Side-chain substitutions in a nanobody designed against a metal-dependent hydrolase

A histidine in a loop marks this site on a metal-dependent hydrolase from unclassified Elusimicrobiota. Beside it lies a mostly helical surface of hydrophobic residues, serines and a lysine. All structures and effects on binding described here are computed predictions, not laboratory measurements.

Target sequence: MAACITPKRVNVKPAEAEVKFQRLVSAWAKKIHAEPSRIRFQKMTKKWASCSTAGQITFNTALFAKSRKFQEAVVVHELVHLLVPNHGKLFRSIFLSFVPVGEKIFKGVSC

Starting nanobody: EVQLVESGGGLVQAGGSLRLSCVASGIGRSLYNAAWYRQPPGNERDWVATIIGELTLSADSVKGRFTVSRDNAKNTLYLQMNSLEPEDTATYYCWDINRKIWGQGTLVTVSS

The predicted pose of the binder on its target:
């Protein structure tokens, strides 16, 4: 998922893009009742996001250039890790209940 | 400061039913994302059923027999257990997923 990050276009100022992304994260966190302890933004070469055991989520700044649907899929994916960190089947069921096409979205990302 | 208290356990004959309750107190917040686990005597704690938002899921061993539900107004999680089998004998625990706290447990004993 994280490999082959090639951002090509940024149509908004970085500070504005980060604020819009933070609002997206907040909206989803409220909807699924999964609040991260801290949110960070960082350029990453191998991953779109990561989640620590303490509930800190780091999002790749390359996400600011991706589609809204891709952004939402990544956000929900990481927020569900706050609820179910190690259950493949259970995690997948919960994730798809919020983002029904999530696997298709991630499969479309070539590495 | 959040406490979870399970109740409704007891002795029941095989084929019978019980409804477990788990009440969250001390915060005025709902028990929104939550799960039931059970610990059979001498064994590890096993997942039973989970409610996340509107989604409910259960372990294959209890599917069709156990139903998890939630009453947000009462801050209460329920587990309806039907067609009980001796293998269901365990201490049942409520787990608050968001706060990562356990209740104290309620014992269910299913006799043959």

Residues are numbered sequentially along each chain, not by an antibody convention. Each round alters the template, meaning the best design so far, in the binder's framework or its complementarity-determining regions (CDRs).

Round 1 introduces Y32I in CDR1, where Tyr32 rests against target His33. The variant is predicted to bind more strongly than the starting design and becomes the template. Binder Ile32 keeps the histidine contact, suggesting that an aliphatic side chain suffices here. Elsewhere, binder Leu55 trades target Ile94 for Phe98, and binder Leu57 leaves target Leu90.

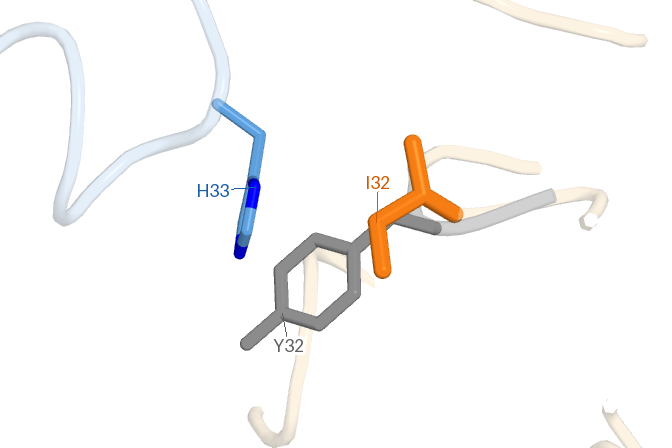
Y32I beside target His33, with the old side chain gray, the new one orange and the target blue. Throughout, dashed lines are the polar contacts of just the one model drawn; some don't hold up in repeat predictions, and the text doesn't count them.

Round 2 makes N98R in CDR3, where Asn98 hydrogen-bonds to the backbone of target His33. The modelled complex is less stable, and the template stands. The variant cannot be placed reliably on the target, so loss of that bond is only a possible cause.

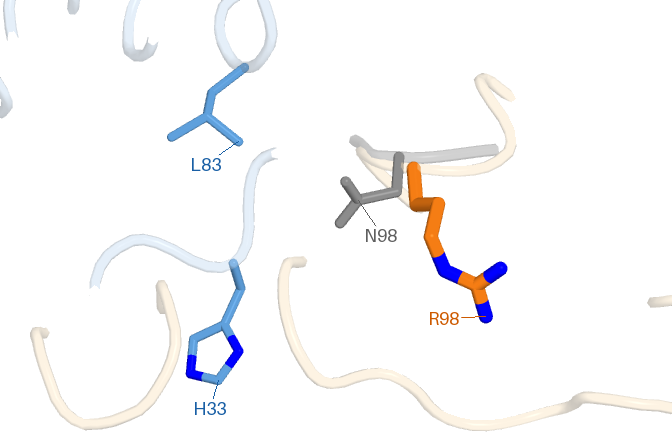
N98R with target His33 and Leu83.

Round 3 pairs N33V in CDR1 with N98R; both asparagines hydrogen-bond to the backbone of target His33. The pair improves predicted binding and is carried forward. Val33 lies against target His33 and Leu83, Arg98 only grazes them, and binder Ile52 leaves Leu83. Since N98R alone is unfavorable, the nonpolar fit of valine probably supplies the gain, by itself or together with the arginine.

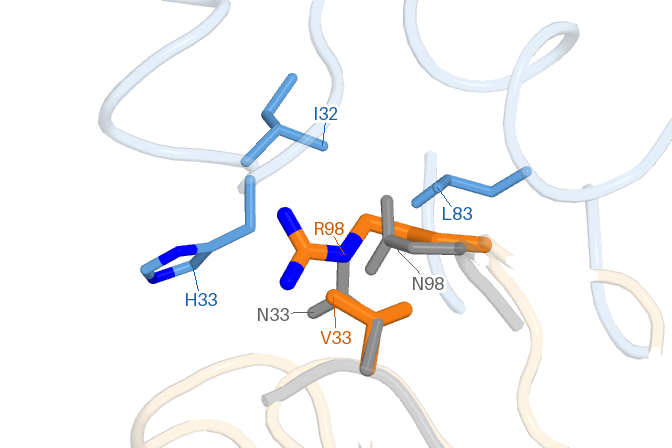
N33V and N98R with target Ile32, His33 and Leu83.

Round 4 tests I97L in CDR3, where Ile97 contacts target Leu83. The computed interaction strengthens, and the substitution is kept. Leu97 meets the same residue, while in the framework Asp46 gains a salt bridge to target Lys89 and Trp47 reaches target Ser93. Leucine branches farther from the backbone than isoleucine, which may let the binder seat more comfortably.

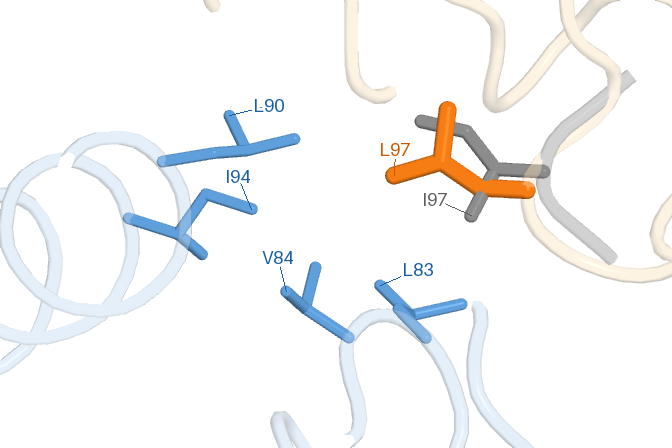
I97L with target Leu83, Val84, Leu90 and Ile94.

Round 5 places S58Y in CDR2, where Ser58 has no lasting contact with the target. The variant is predicted to bind about as well as the template, which is retained. Tyr58 also finds no steady partner, which probably explains why the added ring matters little.

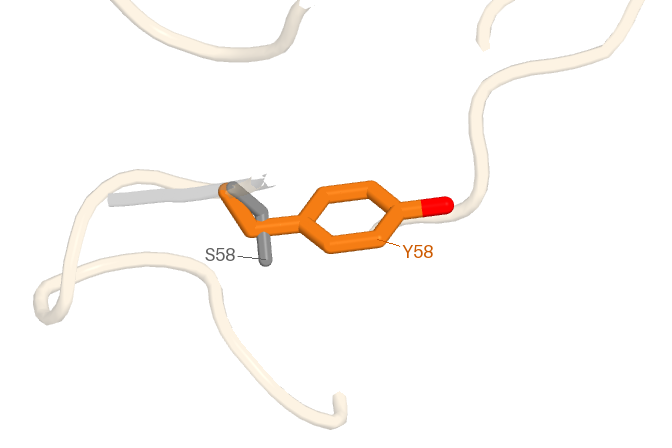
S58Y, with no target residue near enough to be drawn.

Round 6 introduces L55Y in CDR2, where Leu55 touches target Ser97 and Phe98. The variant is expected to bind less strongly than the template and is set aside. Tyr55 keeps Phe98 but exchanges Ser97 for target Lys31, and binder Ile52 also reaches Phe98. These contacts do not clearly explain the decline, though a rigid, hydroxyl-bearing ring may fit less well than leucine.

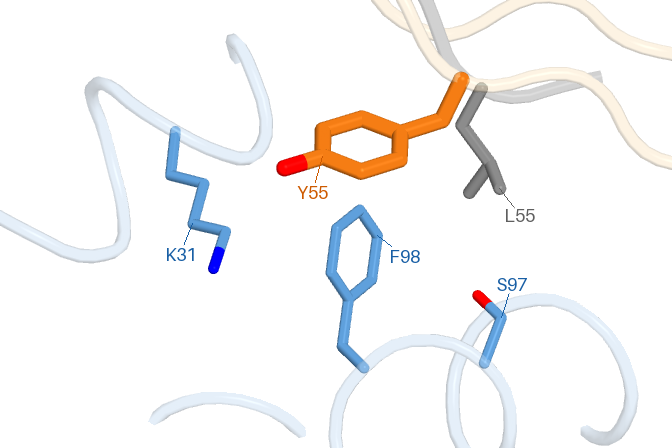
L55Y with target Lys31, Ser97 and Phe98.

Round 7 combines V33L in CDR1 with L57S in CDR2. Val33 contacts target His33 and Leu83, and Leu57 contacts target Ser93 and Ile94. The modelled complex is far less stable, and neither substitution is kept. No dependable arrangement of the chains emerges; crowding by the larger Leu33 and loss of nonpolar surface at Ser57 are both plausible causes.

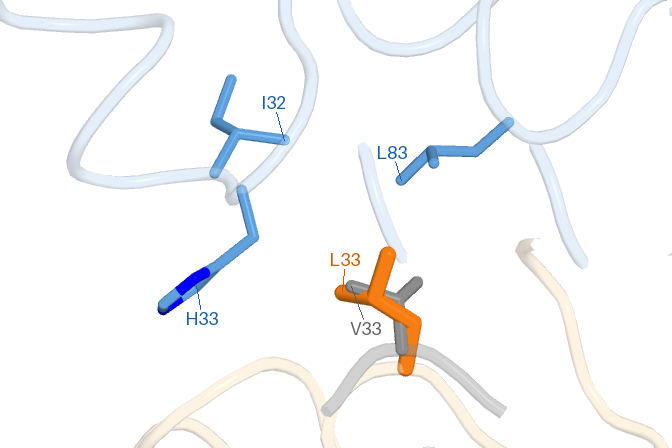
V33L with target Ile32, His33 and Leu83.

Round 8 makes T56P in CDR2 and R99K in CDR3, replacing residues that do not consistently touch the target. Together they improve predicted binding and enter the template. Neither new residue engages the target steadily, but binder Ile52 gains target Phe98, binder Arg98 settles against target His33, and binder Leu55 leaves target Ser97. The effect may come through loop shape, since proline restricts the backbone, but neither substitution can be credited separately.

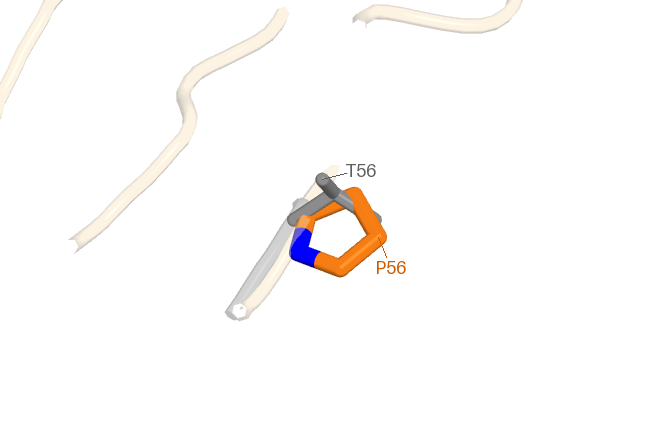
T56P, with no target residue near enough to be drawn.

Round 9 tests R98K and K100M in CDR3. Arg98 lies against target His33, and Lys100 hydrogen-bonds to the backbone of target Leu82 and Leu83. The computed interaction weakens, so the template is unchanged. Lys98 forms a hydrogen bond to the His33 backbone, while Met100 merely brushes Leu82. Methionine lacks the ammonium group that lysine offers to backbone carbonyls, a loss that may outweigh the new bond.

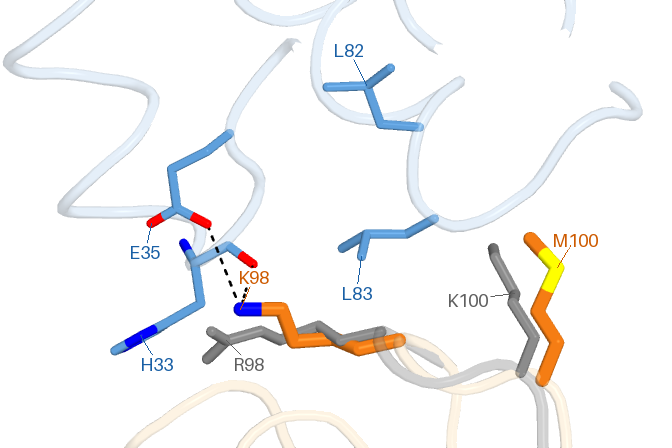
R98K and K100M with target His33, Glu35, Leu82 and Leu83.

Round 10 brings T50R and I52P into CDR2, where Thr50 touches target Leu90 and Ile52 touches target Ile32, Ile94 and Phe98. Next to the template, the variant is predicted to bind far worse, and it is dropped. Its position on the target is uncertain. Arginine puts a bulky charge near a hydrophobic surface, and proline shortens the side chain's reach and constrains the loop; either could be responsible.

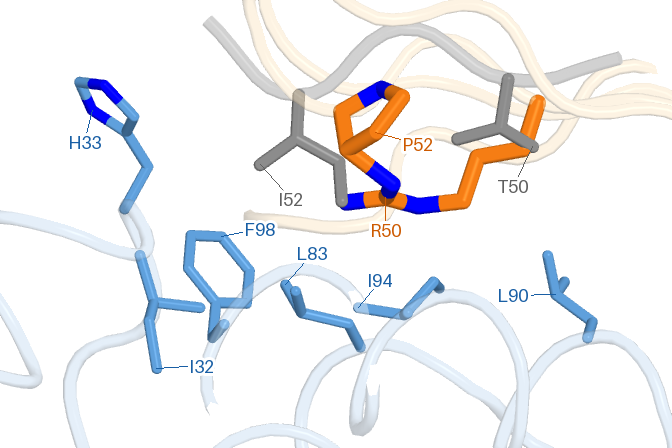
T50R and I52P with target Ile32, His33, Leu83, Leu90, Ile94 and Phe98.

Round 11 joins V33L with S58Y. Val33 sits against target His33 and Leu83, whereas Ser58 has no steady partner. The variant is expected to bind much less strongly and is not adopted. Leu33 keeps the valine's partners and Tyr58 stays unengaged, but binder Arg98 loses its contact with His33. Because S58Y is neutral on an earlier template, the larger residue at binder position 33 is the likelier cause.

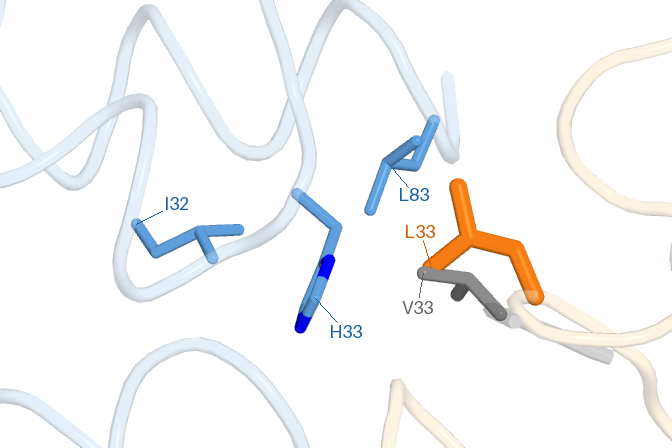
V33L with target Ile32, His33 and Leu83.

Round 12 makes L97I and R98S in CDR3, where Leu97 contacts target Leu83 and Arg98 contacts target His33. The modelled complex is far less stable, and the template stands. Ile97 still meets Leu83, Ser98 only skims His33 and Leu83, and binder Lys100 loses its hydrogen bonds to the backbone of target Leu82 and Leu83. The pair appears to unsettle CDR3 beyond the substituted positions.

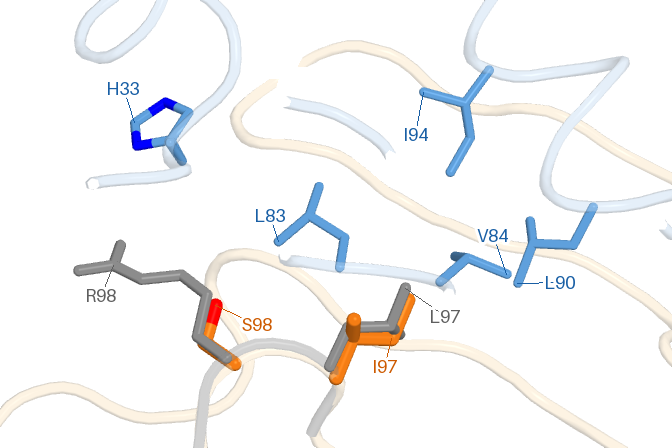
L97I and R98S with target His33, Leu83, Val84, Leu90 and Ile94.

Round 13 introduces V33I alone, at the CDR1 valine touching target His33 and Leu83. It makes predicted binding far worse and is discarded. Ile33 retains both partners, but binder Arg98 again comes off His33. Isoleucine and leucine each exceed valine by one carbon, so their shared behavior suggests a tight limit on size.

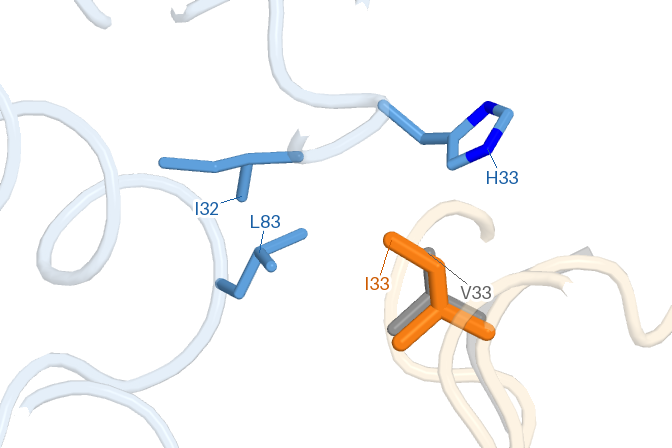
V33I with target Ile32, His33 and Leu83.

Round 14 combines G53N in CDR2 with R98L in CDR3. Gly53 scarcely reaches target His33, while Arg98 rests on it. The computed interaction weakens greatly, and neither substitution is kept. Asn53 now contacts His33, but Leu98 only grazes it and target Leu83. Losing either the backbone freedom of glycine or the long reach of arginine could account for this.

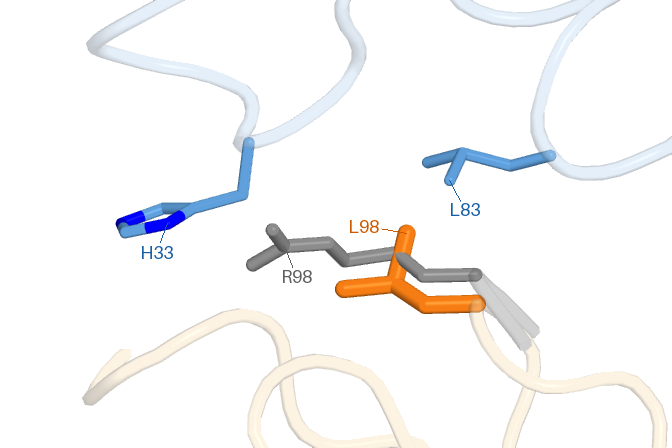
R98L with target His33 and Leu83.

Round 15 tests I32F in CDR1 and R98Y in CDR3, where binder Ile32 and Arg98 both contact target His33. The variant is predicted to bind far worse than the template, which is retained. Phe32 holds the contact, while Tyr98 hardly makes it. The space around the histidine may accommodate aromatic rings poorly, although their separate effects are unknown.

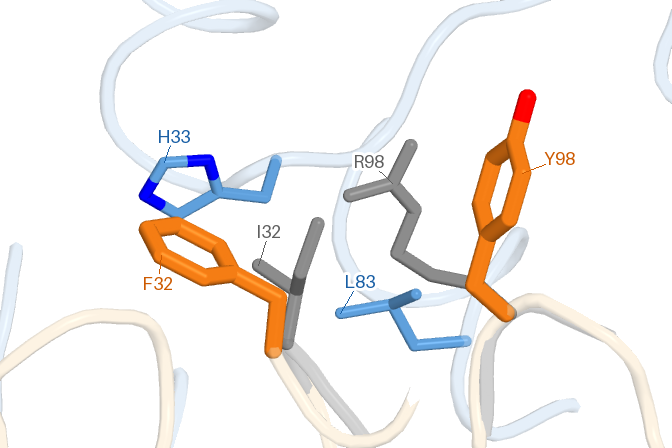
I32F and R98Y with target His33 and Leu83.

Round 16 makes L97V at the CDR3 leucine lying against target Leu83. The variant is expected to bind much less strongly and is set aside. Val97 still touches Leu83, but binder Leu57 loses target Ser93. Valine and isoleucine both branch next to the backbone and both fare worse than leucine, suggesting that shape matters here as well as hydrophobicity.

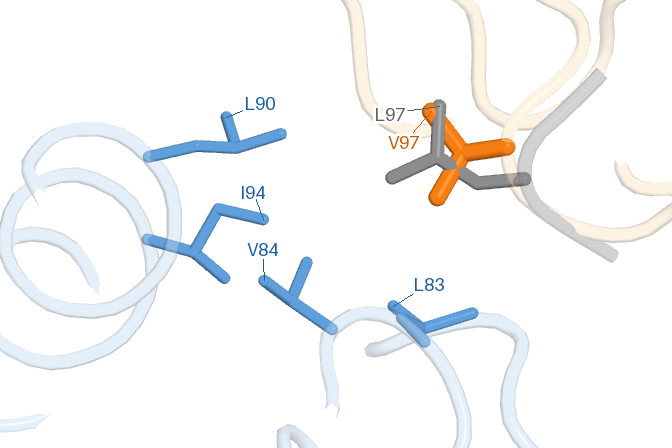
L97V with target Leu83, Val84, Leu90 and Ile94.

Round 17 introduces L57S alone in CDR2, where Leu57 spans target Ser93, Ile94 and Ser97. The modelled complex is far less stable, and the template stands. Ser57 keeps only a glancing contact with Ser93. A small polar side chain apparently cannot replace leucine's coverage of this helix, which may also contribute to the result of round 7.

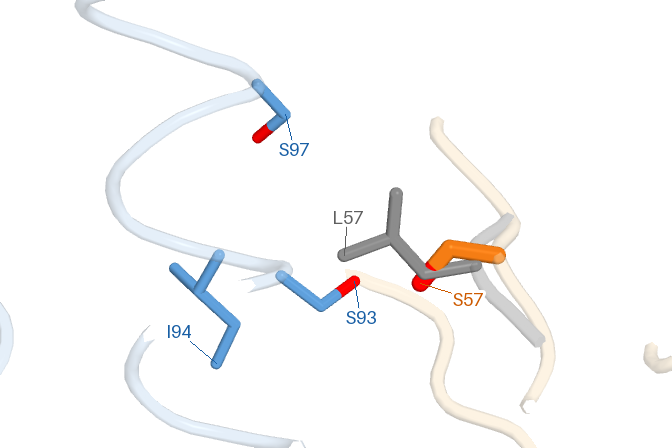
L57S with target Ser93, Ile94 and Ser97.

The best design is the template from round 8, carrying Y32I, N33V, T56P, I97L, N98R and R99K. It is predicted to bind far better than the starting nanobody, and its interface is modelled with confidence.

Final sequence: EVQLVESGGGLVQAGGSLRLSCVASGIGRSLIVAAWYRQPPGNERDWVATIIGELPLSADSVKGRFTVSRDNAKNTLYLQMNSLEPEDTATYYCWDLRKKIWGQGTLVTVSS

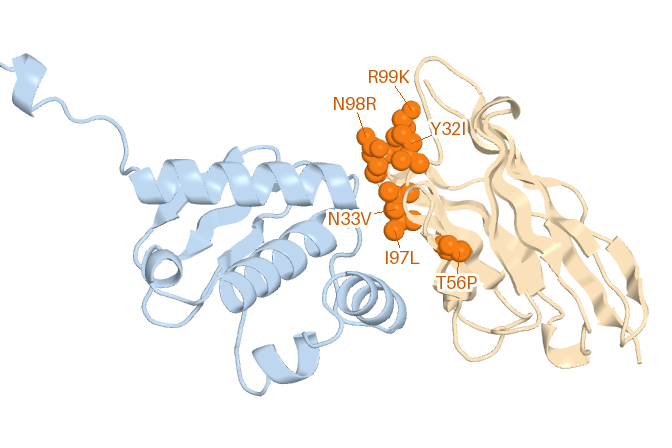
The whole final complex, with the target pale blue, the binder pale orange and side chains that differ from the start as orange spheres.

The predictions favor a binder that fits closely around target His33 and Leu83. That means an aliphatic isoleucine at binder position 32, a compact valine at 33, leucine at 97 and, alongside that valine, arginine at 98. They also favor keeping binder Lys100, which can donate hydrogen bonds to the backbone of target Leu82 and Leu83.

Along the target's helical surface from Lys89 to Phe98, the favored design presents hydrophobic Ile52, Leu55 and Leu57, supported by its Trp47 and Thr50 and a salt bridge from its Asp46. Binder Pro56 and Lys99 are favored as a pair, apparently indirectly, while position 58 accepts serine or tyrosine.

In the binder, the predictions argue against leucine or isoleucine at 33, valine or isoleucine at 97, tyrosine at 55 and serine at 57. Aromatic rings at 32 and 98, arginine at 50 with proline at 52, and replacement of Gly53 or Lys100 along with Arg98 are disfavored as combinations. Near the target histidine, even one added carbon can cost much of the predicted binding.